Engineer: The target is the YjbR protein from the Bacteroidota/Chlorobiota group: MITIEAFRTLALALPEATEEPHFEKISFRIKKKIFATIDEKKNLGVFKFNEIDQSVFCASSELIFYPIPNKWGKQGWTFVDLARVPTEMFEDALSISYNTVAPKKR
The starting antibody Fv is: VH: QVQLVQSGAEVKKPGASVKVSCKASGYDSAESLAHWVRQAPGQGLEWMGYIDLAEGDAKYNEKFRGKATMTSDTSASTAYMELSSLRSDDTAVYYCARELQFDGYFDYWGQGTTVTVSS VL: DIVMTQSPSTLSASVGDRVTITCKASQDVKLFLAWYQQKPGKAPKLLISDAKTLASGVPSRFSGSGSGTEFTLTISSLQPDDFATYFCQQNLYLPYTFGQGTKLEIK

Modelled complex:
Amino acid sequence: MITIEAFRTLALALPEATEEPHFEKISFRIKKKIFATIDEKKNLGVFKFNEIDQSVFCASSELIFYPIPNKWGKQGWTFVDLARVPTEMFEDALSISYNTVAPKKR
Amino acid sequence: QVQLVQSGAEVKKPGASVKVSCKASGYDSAESLAHWVRQAPGQGLEWMGYIDLAEGDAKYNEKFRGKATMTSDTSASTAYMELSSLRSDDTAVYYCARELQFDGYFDYWGQGTTVTVSS
Amino acid sequence: DIVMTQSPSTLSASVGDRVTITCKASQDVKLFLAWYQQKPGKAPKLLISDAKTLASGVPSRFSGSGSGTEFTLTISSLQPDDFATYFCQQNLYLPYTFGQGTKLEIK
Repeated sequence: MITIEAFRTLALALPEATEEPHFEKISFRIKKKIFATIDEKKNLGVFKFNEIDQSVFCASSELIFYPIPNKWGKQGWTFVDLARVPTEMFEDALSISYNTVAPKKR
Repeated sequence: QVQLVQSGAEVKKPGASVKVSCKASGYDSAESLAHWVRQAPGQGLEWMGYIDLAEGDAKYNEKFRGKATMTSDTSASTAYMELSSLRSDDTAVYYCARELQFDGYFDYWGQGTTVTVSS
Repeated sequence: DIVMTQSPSTLSASVGDRVTITCKASQDVKLFLAWYQQKPGKAPKLLISDAKTLASGVPSRFSGSGSGTEFTLTISSLQPDDFATYFCQQNLYLPYTFGQGTKLEIK
């Protein structure tokens, strides 16, 4: 289980992370690119994974992590159920999403 | 304020083509998709496909592959749809509609463009 | 493609009536269903997203329910402005598909 406030604290601790509105959701961004969102009404987070990581998270947790339907899921965007996700798994997923989105370095 | 403004009505003969435009304003289109939906006279709504205004990639309903070509002008925040080899059963109102990132539903719609194909 | 079937196709009702419109999906679409209202000569307007969530500015007399394959739109006390055609739409699988529509007419 991850509270909205814990989500915000962990996301903003990542280097250069910012928080911005994303329509009626909260978004967390690095260099203006979204690496996570919170939908408070649905108690869902969103992360971006590459194809391998998405498969791993979705297979290891029945309906805790699942691809967003259609184009978004095919691009790696993945729902996380904030009520059911274990804290350690959430922290790993958040870090992986941030690194997936962050600008590449040499 | 969010707006989707479409080009005006068109009357065409069978075999011609038509290009409909949809100009988006009042929001950052890089975080949304522009969808095209048709409605034949007295009929329901039919999804045709979408285009990503920022990246220009399109996804089509297979029914309209080869009939519709979706393009964009990112600098003008404008989506286009060209219909080729028009037939009388292409007569419809064509709407553009916004899908916000991660939504799947259409919260803002253009006013519609009536395309009439008659001999 | 997922077939969305609305019933009834036409509904006659009076101001003040409680009306319900159903939408059935040919496969499980979970909660990924929206409702739209369309008046003659106008674009559709979003009423409800995610089966149950009212869109901004939509009166509370509108409500949505259901999940999986069966969904209901309810208007608790019909107003003159509510005479229109209503469409459901599934948004879990491409191509997105709409129900055939329900025309709500004044009795």

Analyst: All structures and binding outcomes here are computed predictions, with no measurements behind them.

Engineer: Numbering sequentially along each chain, with H: for heavy, L: for light and no prefix for the target, what does L:L94S in CDR-L3 do?

Analyst: The modelled interaction gets weaker. Neither leucine nor serine keeps a lasting contact with the target, and H:Y50 gains a hydrogen bond to the K71 backbone, so the contacts don't explain the decline.

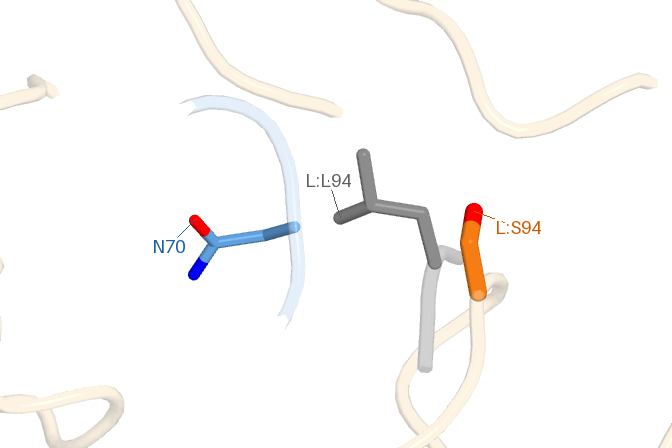
L:L94S near target N70, with the old side chain gray, the new one orange and the target blue. These views use one predicted model apiece and draw its polar contacts as dashes; the discussion ignores those that don't recur across predictions.

Engineer: What about H:Q101V in CDR-H3?

Analyst: Predicted binding is about the same, so the baseline stays. Valine keeps glutamine's contact with W72 and adds H22 and F23. Other contacts come and go, and losses such as H:E31 against H22 and H:E99 against W72 may offset the gains.

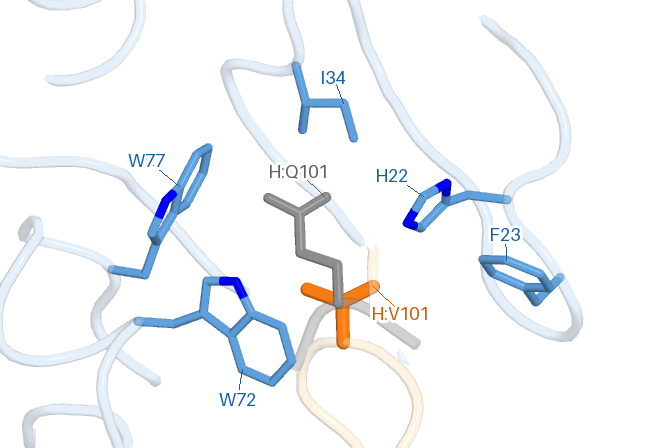
H:Q101V with target H22, F23 and W72.

Engineer: Suppose H:L33H in CDR-H1, H:F102Y in CDR-H3 and L:F32N in CDR-L1 come together.

Analyst: That variant is expected to be a weaker binder. Histidine adds a hydrogen bond to K71, and the tyrosine's backbone adds one to N70. However, H:Y102 loses W72, and L:N32 only grazes P69 where phenylalanine rested against P69 and F79. The lost nonpolar packing may outweigh the new bonds.

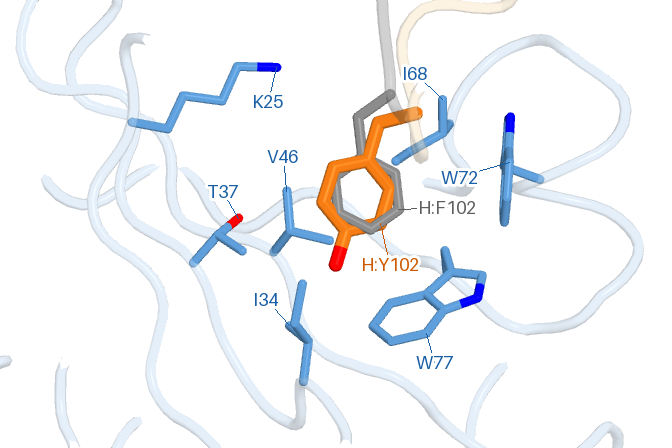
H:F102Y among target T37, V46, I68, W72 and W77.

Engineer: And H:E31N and H:L33Y in CDR-H1, with H:Y50R in CDR-H2?

Analyst: The modelled interface deteriorates sharply, leaving no reliable placement. In the baseline, H:E31 touches H22 and F23 and pairs with R29, while H:L33 and H:Y50 lie against K71. Arginine beside that lysine could be repulsive, but the three effects can't be separated.

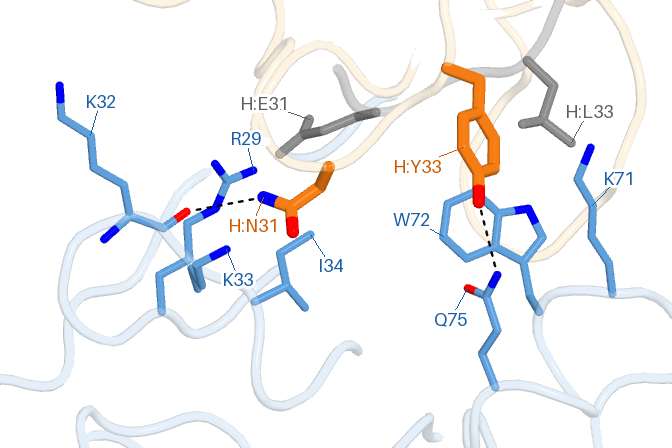
H:E31N and H:L33Y with target R29, K71 and W72.

Engineer: How do H:Y50Q, H:F102Q and the CDR-L3 replacement L:N91H fare?

Analyst: They are predicted to diminish binding greatly, and the complex is too uncertain to read. H:F102 normally sits among T37, V46, I68, W72 and W77, a largely hydrophobic pocket that probably suits polar glutamine poorly. The other replacements may contribute too.

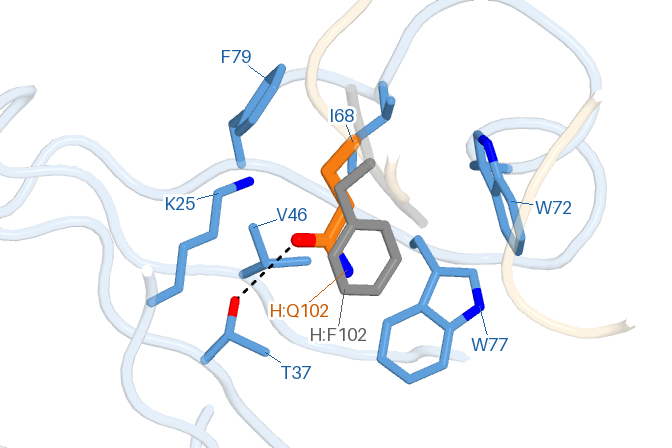
H:F102Q with target V46, I68, W72 and W77.

Engineer: What happens with H:F102I alone?

Analyst: The modelled interaction gets much weaker, with no dependable binding geometry. Isoleucine is hydrophobic too, but it is shorter and branches near the backbone. That suggests the pocket needs the reach or flat shape of phenylalanine.

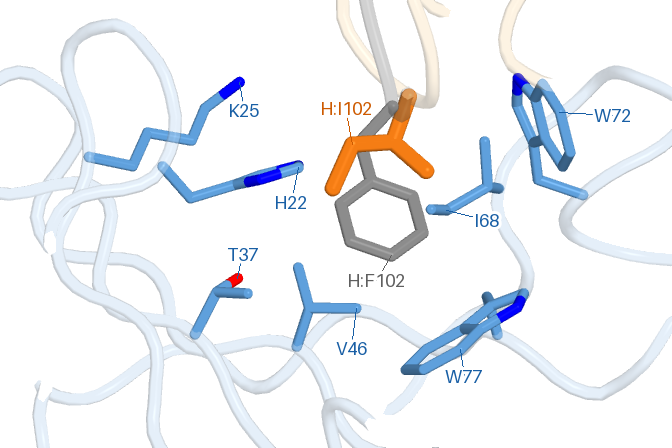
H:F102I with target T37, V46, I68, W72 and W77.

Engineer: And H:F102I alongside H:E99W and H:L100Y in the same loop?

Analyst: This is expected to be a far weaker binder, and its contacts are uncertain. In the baseline, H:E99 hydrogen-bonds to W72 and H:L100 leans on F23. Since isoleucine is already so costly alone, the variant says little about the two added rings.

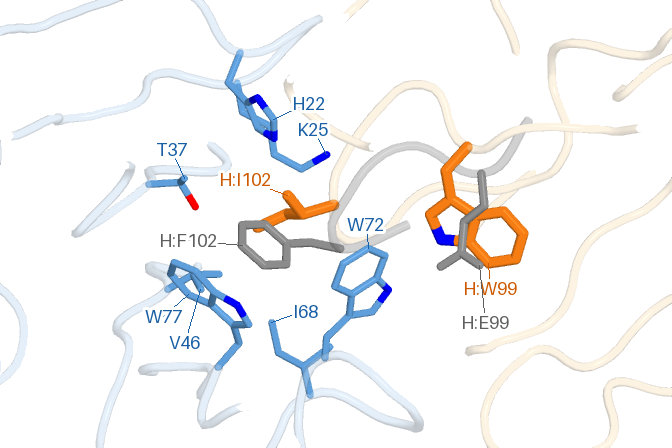
H:F102I and H:E99W laid onto the baseline's pose, with target V46, I68, W72 and W77.

Engineer: What does H:F102M give?

Analyst: The modelled interface deteriorates, though less than with isoleucine. Flexible methionine might fill more of the space the ring occupied, but without a trustworthy pose that remains an inference.

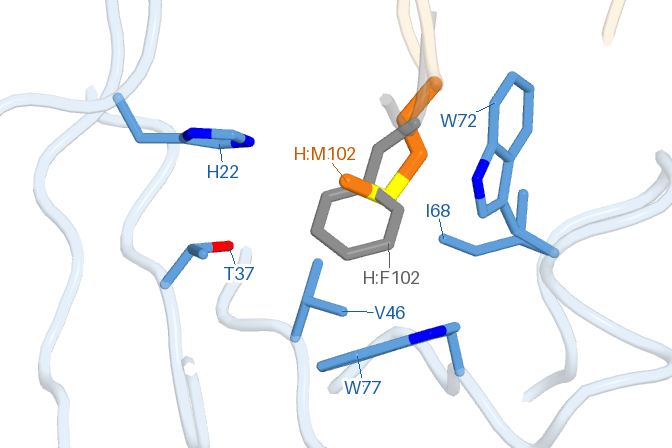
H:F102M amid target T37, V46, I68, W72 and W77.

Engineer: Take H:Q101P with L:A55Q in CDR-L2 and L:Y96F in CDR-L3.

Analyst: The modelled interaction is essentially unchanged, and none is kept. Proline retains W72 and adds F23, while L:55 stays out of contact. Without its hydroxyl, L:96 gives up its hydrogen bond to N70 and rests on P69. With gains and losses elsewhere too, the changes seem to balance.

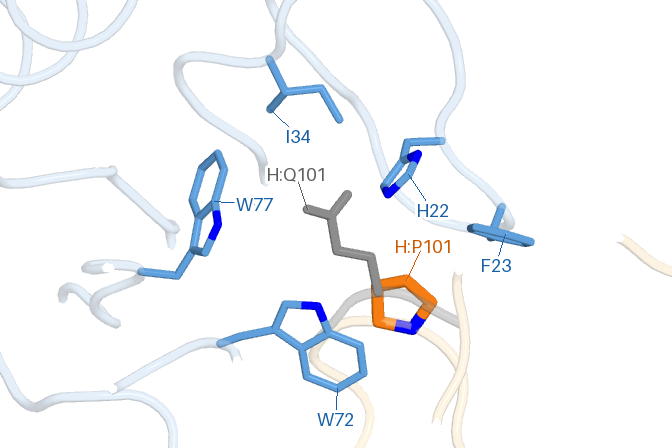
H:Q101P beside target H22, F23 and W72.

Engineer: How about H:D103N in CDR-H3?

Analyst: It is predicted to boost binding and becomes the baseline. The salt bridge to K25 turns into a hydrogen bond, so a neutral amide apparently serves this lysine well. H:Y50 also gains contacts with N70 and K71, and L:K30 with Y66, although the previous variant gains those without a net benefit.

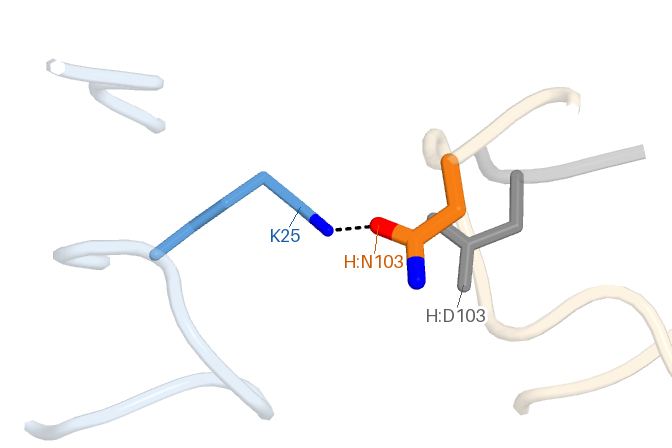
H:D103N next to target K25.

Engineer: What follows from H:Q101F, L:K30F in CDR-L1 and L:T53E in CDR-L2?

Analyst: The modelled interaction weakens. H:F101 reaches F23, K25 and T37 but gives up glutamine's hydrogen bond to H22 and its contact with W72. H:F102 loses T37, perhaps crowded by the new ring. L:F30 keeps L63 but loses Y66, and L:53 touches K41 either way.

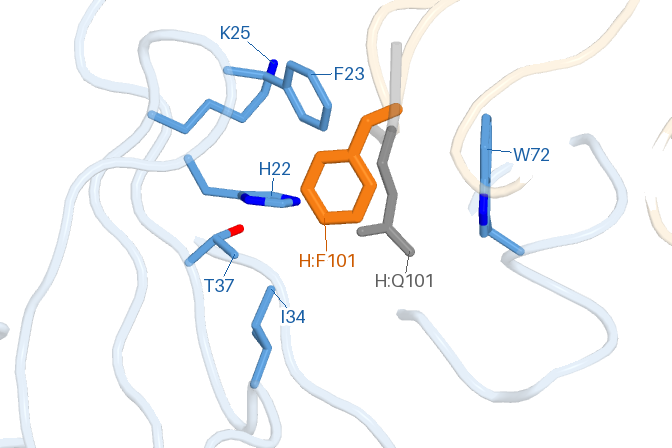
H:Q101F with target H22, F23, K25 and T37.

Engineer: And H:E99D in CDR-H3?

Analyst: It is predicted to diminish binding severely, and no clear pose emerges. In this baseline, glutamate hydrogen-bonds to N70 and lies against W72. Aspartate has the same charge but is one carbon shorter, so reach is probably what matters.

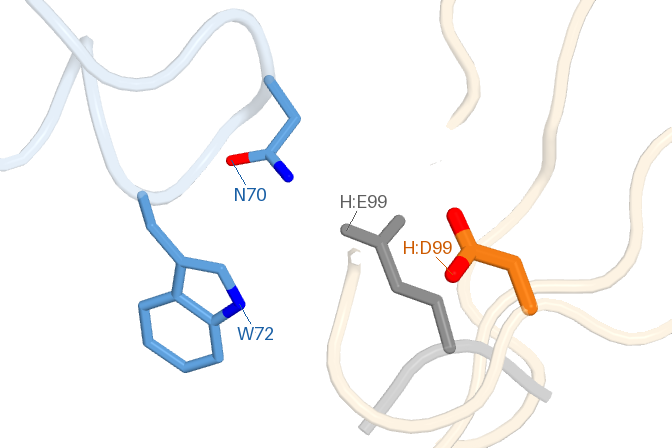
H:E99D with target N70 and W72.

Engineer: What about the charge reversal H:E31K?

Analyst: The modelled interface deteriorates greatly. Lysine keeps F23 but loses H22, and H:E99 comes off W72. The H:Q101V variant tolerates similar losses, so contacts explain this only partly. The positive charge may be unwelcome near R29.

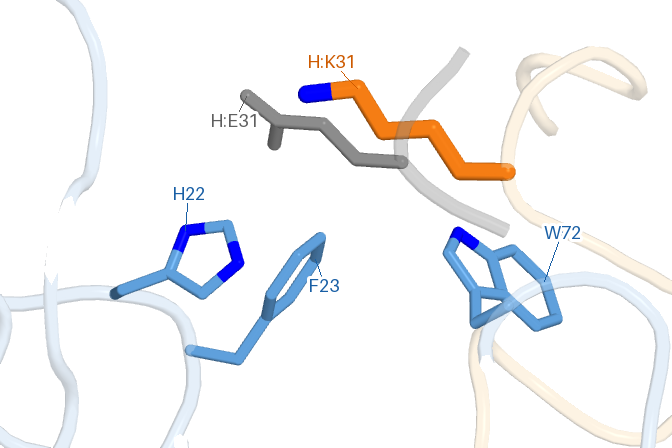
H:E31K with target H22, F23 and W72.

Engineer: How does L:N91D in CDR-L3 fare?

Analyst: A weaker binder is expected. Asparagine only brushes P69, and aspartate only brushes N70, yet the pose moves. H:L33 loses N70 and K71, while H:E31 trades F23 for a salt bridge with R29 and nears the like-charged E20. The cost appears to be indirect.

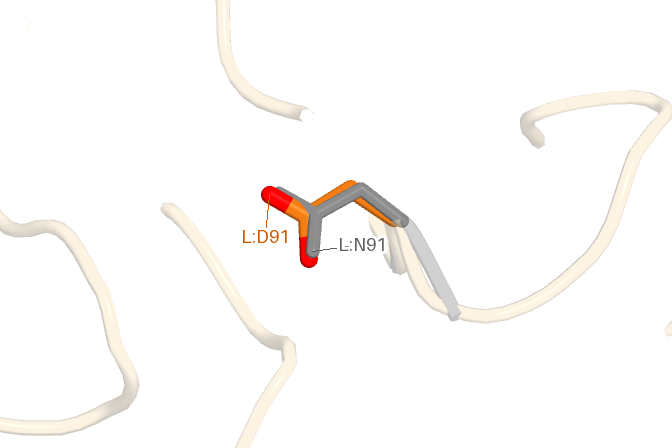
L:N91D with the old binder laid onto the new pose and no target residue close enough to draw.

Engineer: Suppose H:E31K and L:N91D are combined with H:G104L in CDR-H3.

Analyst: The modelled interface improves, and all three enter the baseline. Leucine settles against P69 and F79, where glycine had no lasting contact. H:K31 touches both H22 and F23, L:D91 skims P69, and H:D57 gains a salt bridge to K71. The added hydrophobic packing is a plausible reason, but no variant isolates H:G104L. Two replacements that are each unfavorable alone can still belong to a favorable combination.

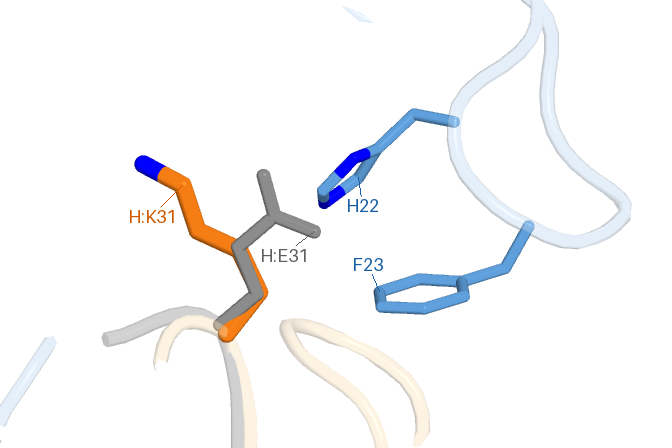
H:E31K beside target H22 and F23.

Engineer: What about H:S32D in CDR-H1, H:D57S in CDR-H2 and L:F32L?

Analyst: The modelled interaction gets far weaker. H:D32 lacks serine's faint contact with W72, H:S57 drops the salt bridge to K71, and L:L32 merely grazes P69 where the ring met Y66 and F79. H:K31 also leaves H22 and F23. Any of these could contribute.

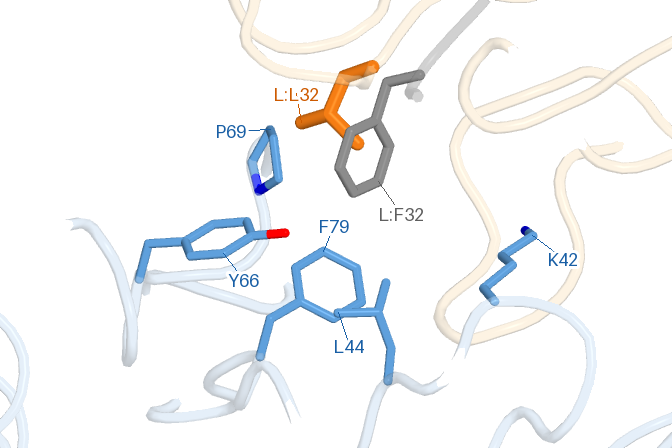
L:F32L with target Y66, P69 and F79.

Engineer: And H:K31G by itself?

Analyst: That variant is expected to be a much weaker binder. Glycine loses H22 and F23 and only just reaches W72. Those two rings probably need a side chain to lie against, and glycine may also loosen the loop.

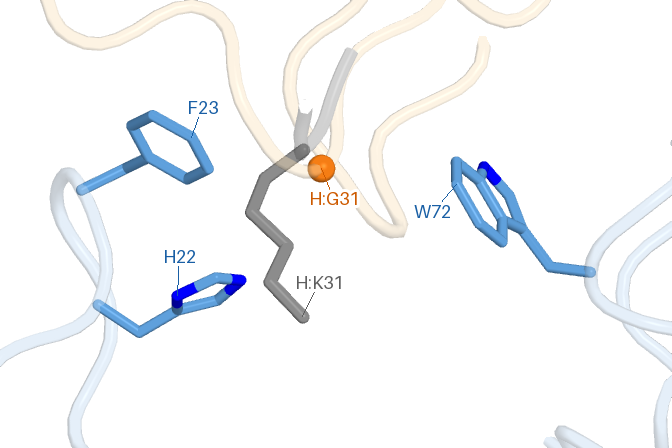
H:K31G with target H22, F23 and W72.

Engineer: What do H:K31P, H:Y50F and the CDR-L3 replacement L:L92N do?

Analyst: Together they are predicted to diminish binding sharply. Proline loses H22 and F23, as glycine does. H:F50 has no hydroxyl to bond with the K71 backbone and loses most of its packing, while L:92 stays marginal. H:L104 also comes off F79, so no single replacement can be blamed.

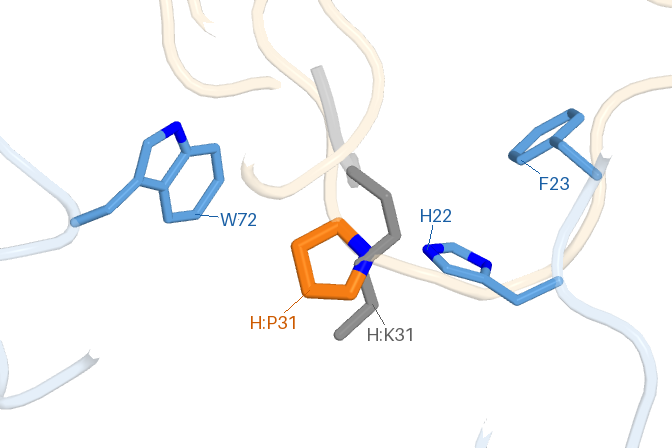
H:K31P near target H22, F23 and W72.

Engineer: Which design comes out best overall?

Analyst: The one carrying H:E31K, H:D103N, H:G104L and L:N91D. It is expected to be a far stronger binder than the start, and its interface is modelled with confidence: VH: QVQLVQSGAEVKKPGASVKVSCKASGYDSAKSLAHWVRQAPGQGLEWMGYIDLAEGDAKYNEKFRGKATMTSDTSASTAYMELSSLRSDDTAVYYCARELQFNLYFDYWGQGTTVTVSS VL: DIVMTQSPSTLSASVGDRVTITCKASQDVKLFLAWYQQKPGKAPKLLISDAKTLASGVPSRFSGSGSGTEFTLTISSLQPDDFATYFCQQDLYLPYTFGQGTKLEIK

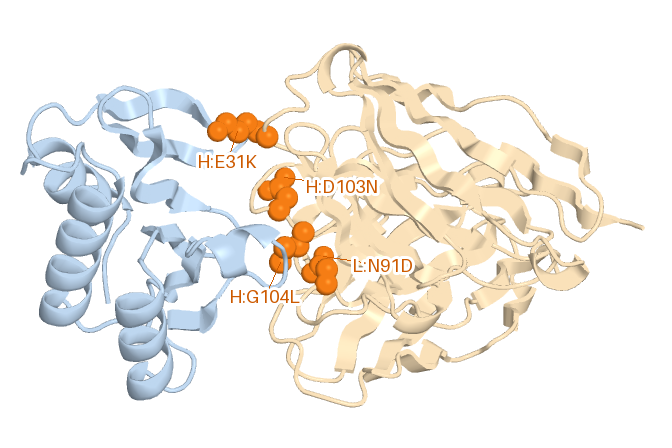
The whole final complex, with the target pale blue, the binder pale orange and the side chains that differ from the start as orange spheres.

Engineer: What does this target want from a binder?

Analyst: The predictions favor a CDR-H3 built around phenylalanine at H:102, seated among T37, V46, I68, W72 and W77. Beside it, they favor glutamate's length at H:99 for N70 and a neutral amide at H:103 for K25. The best combination also has leucine at H:104 against P69 and F79.

Around that core, the favored design meets K71 with H:Y50 and the acidic H:D52, H:E55 and H:D57. It pairs L:D50 with K42 and lays aromatic L:F32 against Y66 and F79. H:31 appears to need a side chain that reaches H22 and F23, though lysine is favored there only together with H:G104L and L:N91D. H:101 is more forgiving and accepts valine.

The predictions argue against swapping the H:102 ring for an aliphatic chain, shortening H:99 or stripping H:31 of its side chain. They also discourage replacing H:Y50 or L:F32, though that evidence comes only from combined replacements.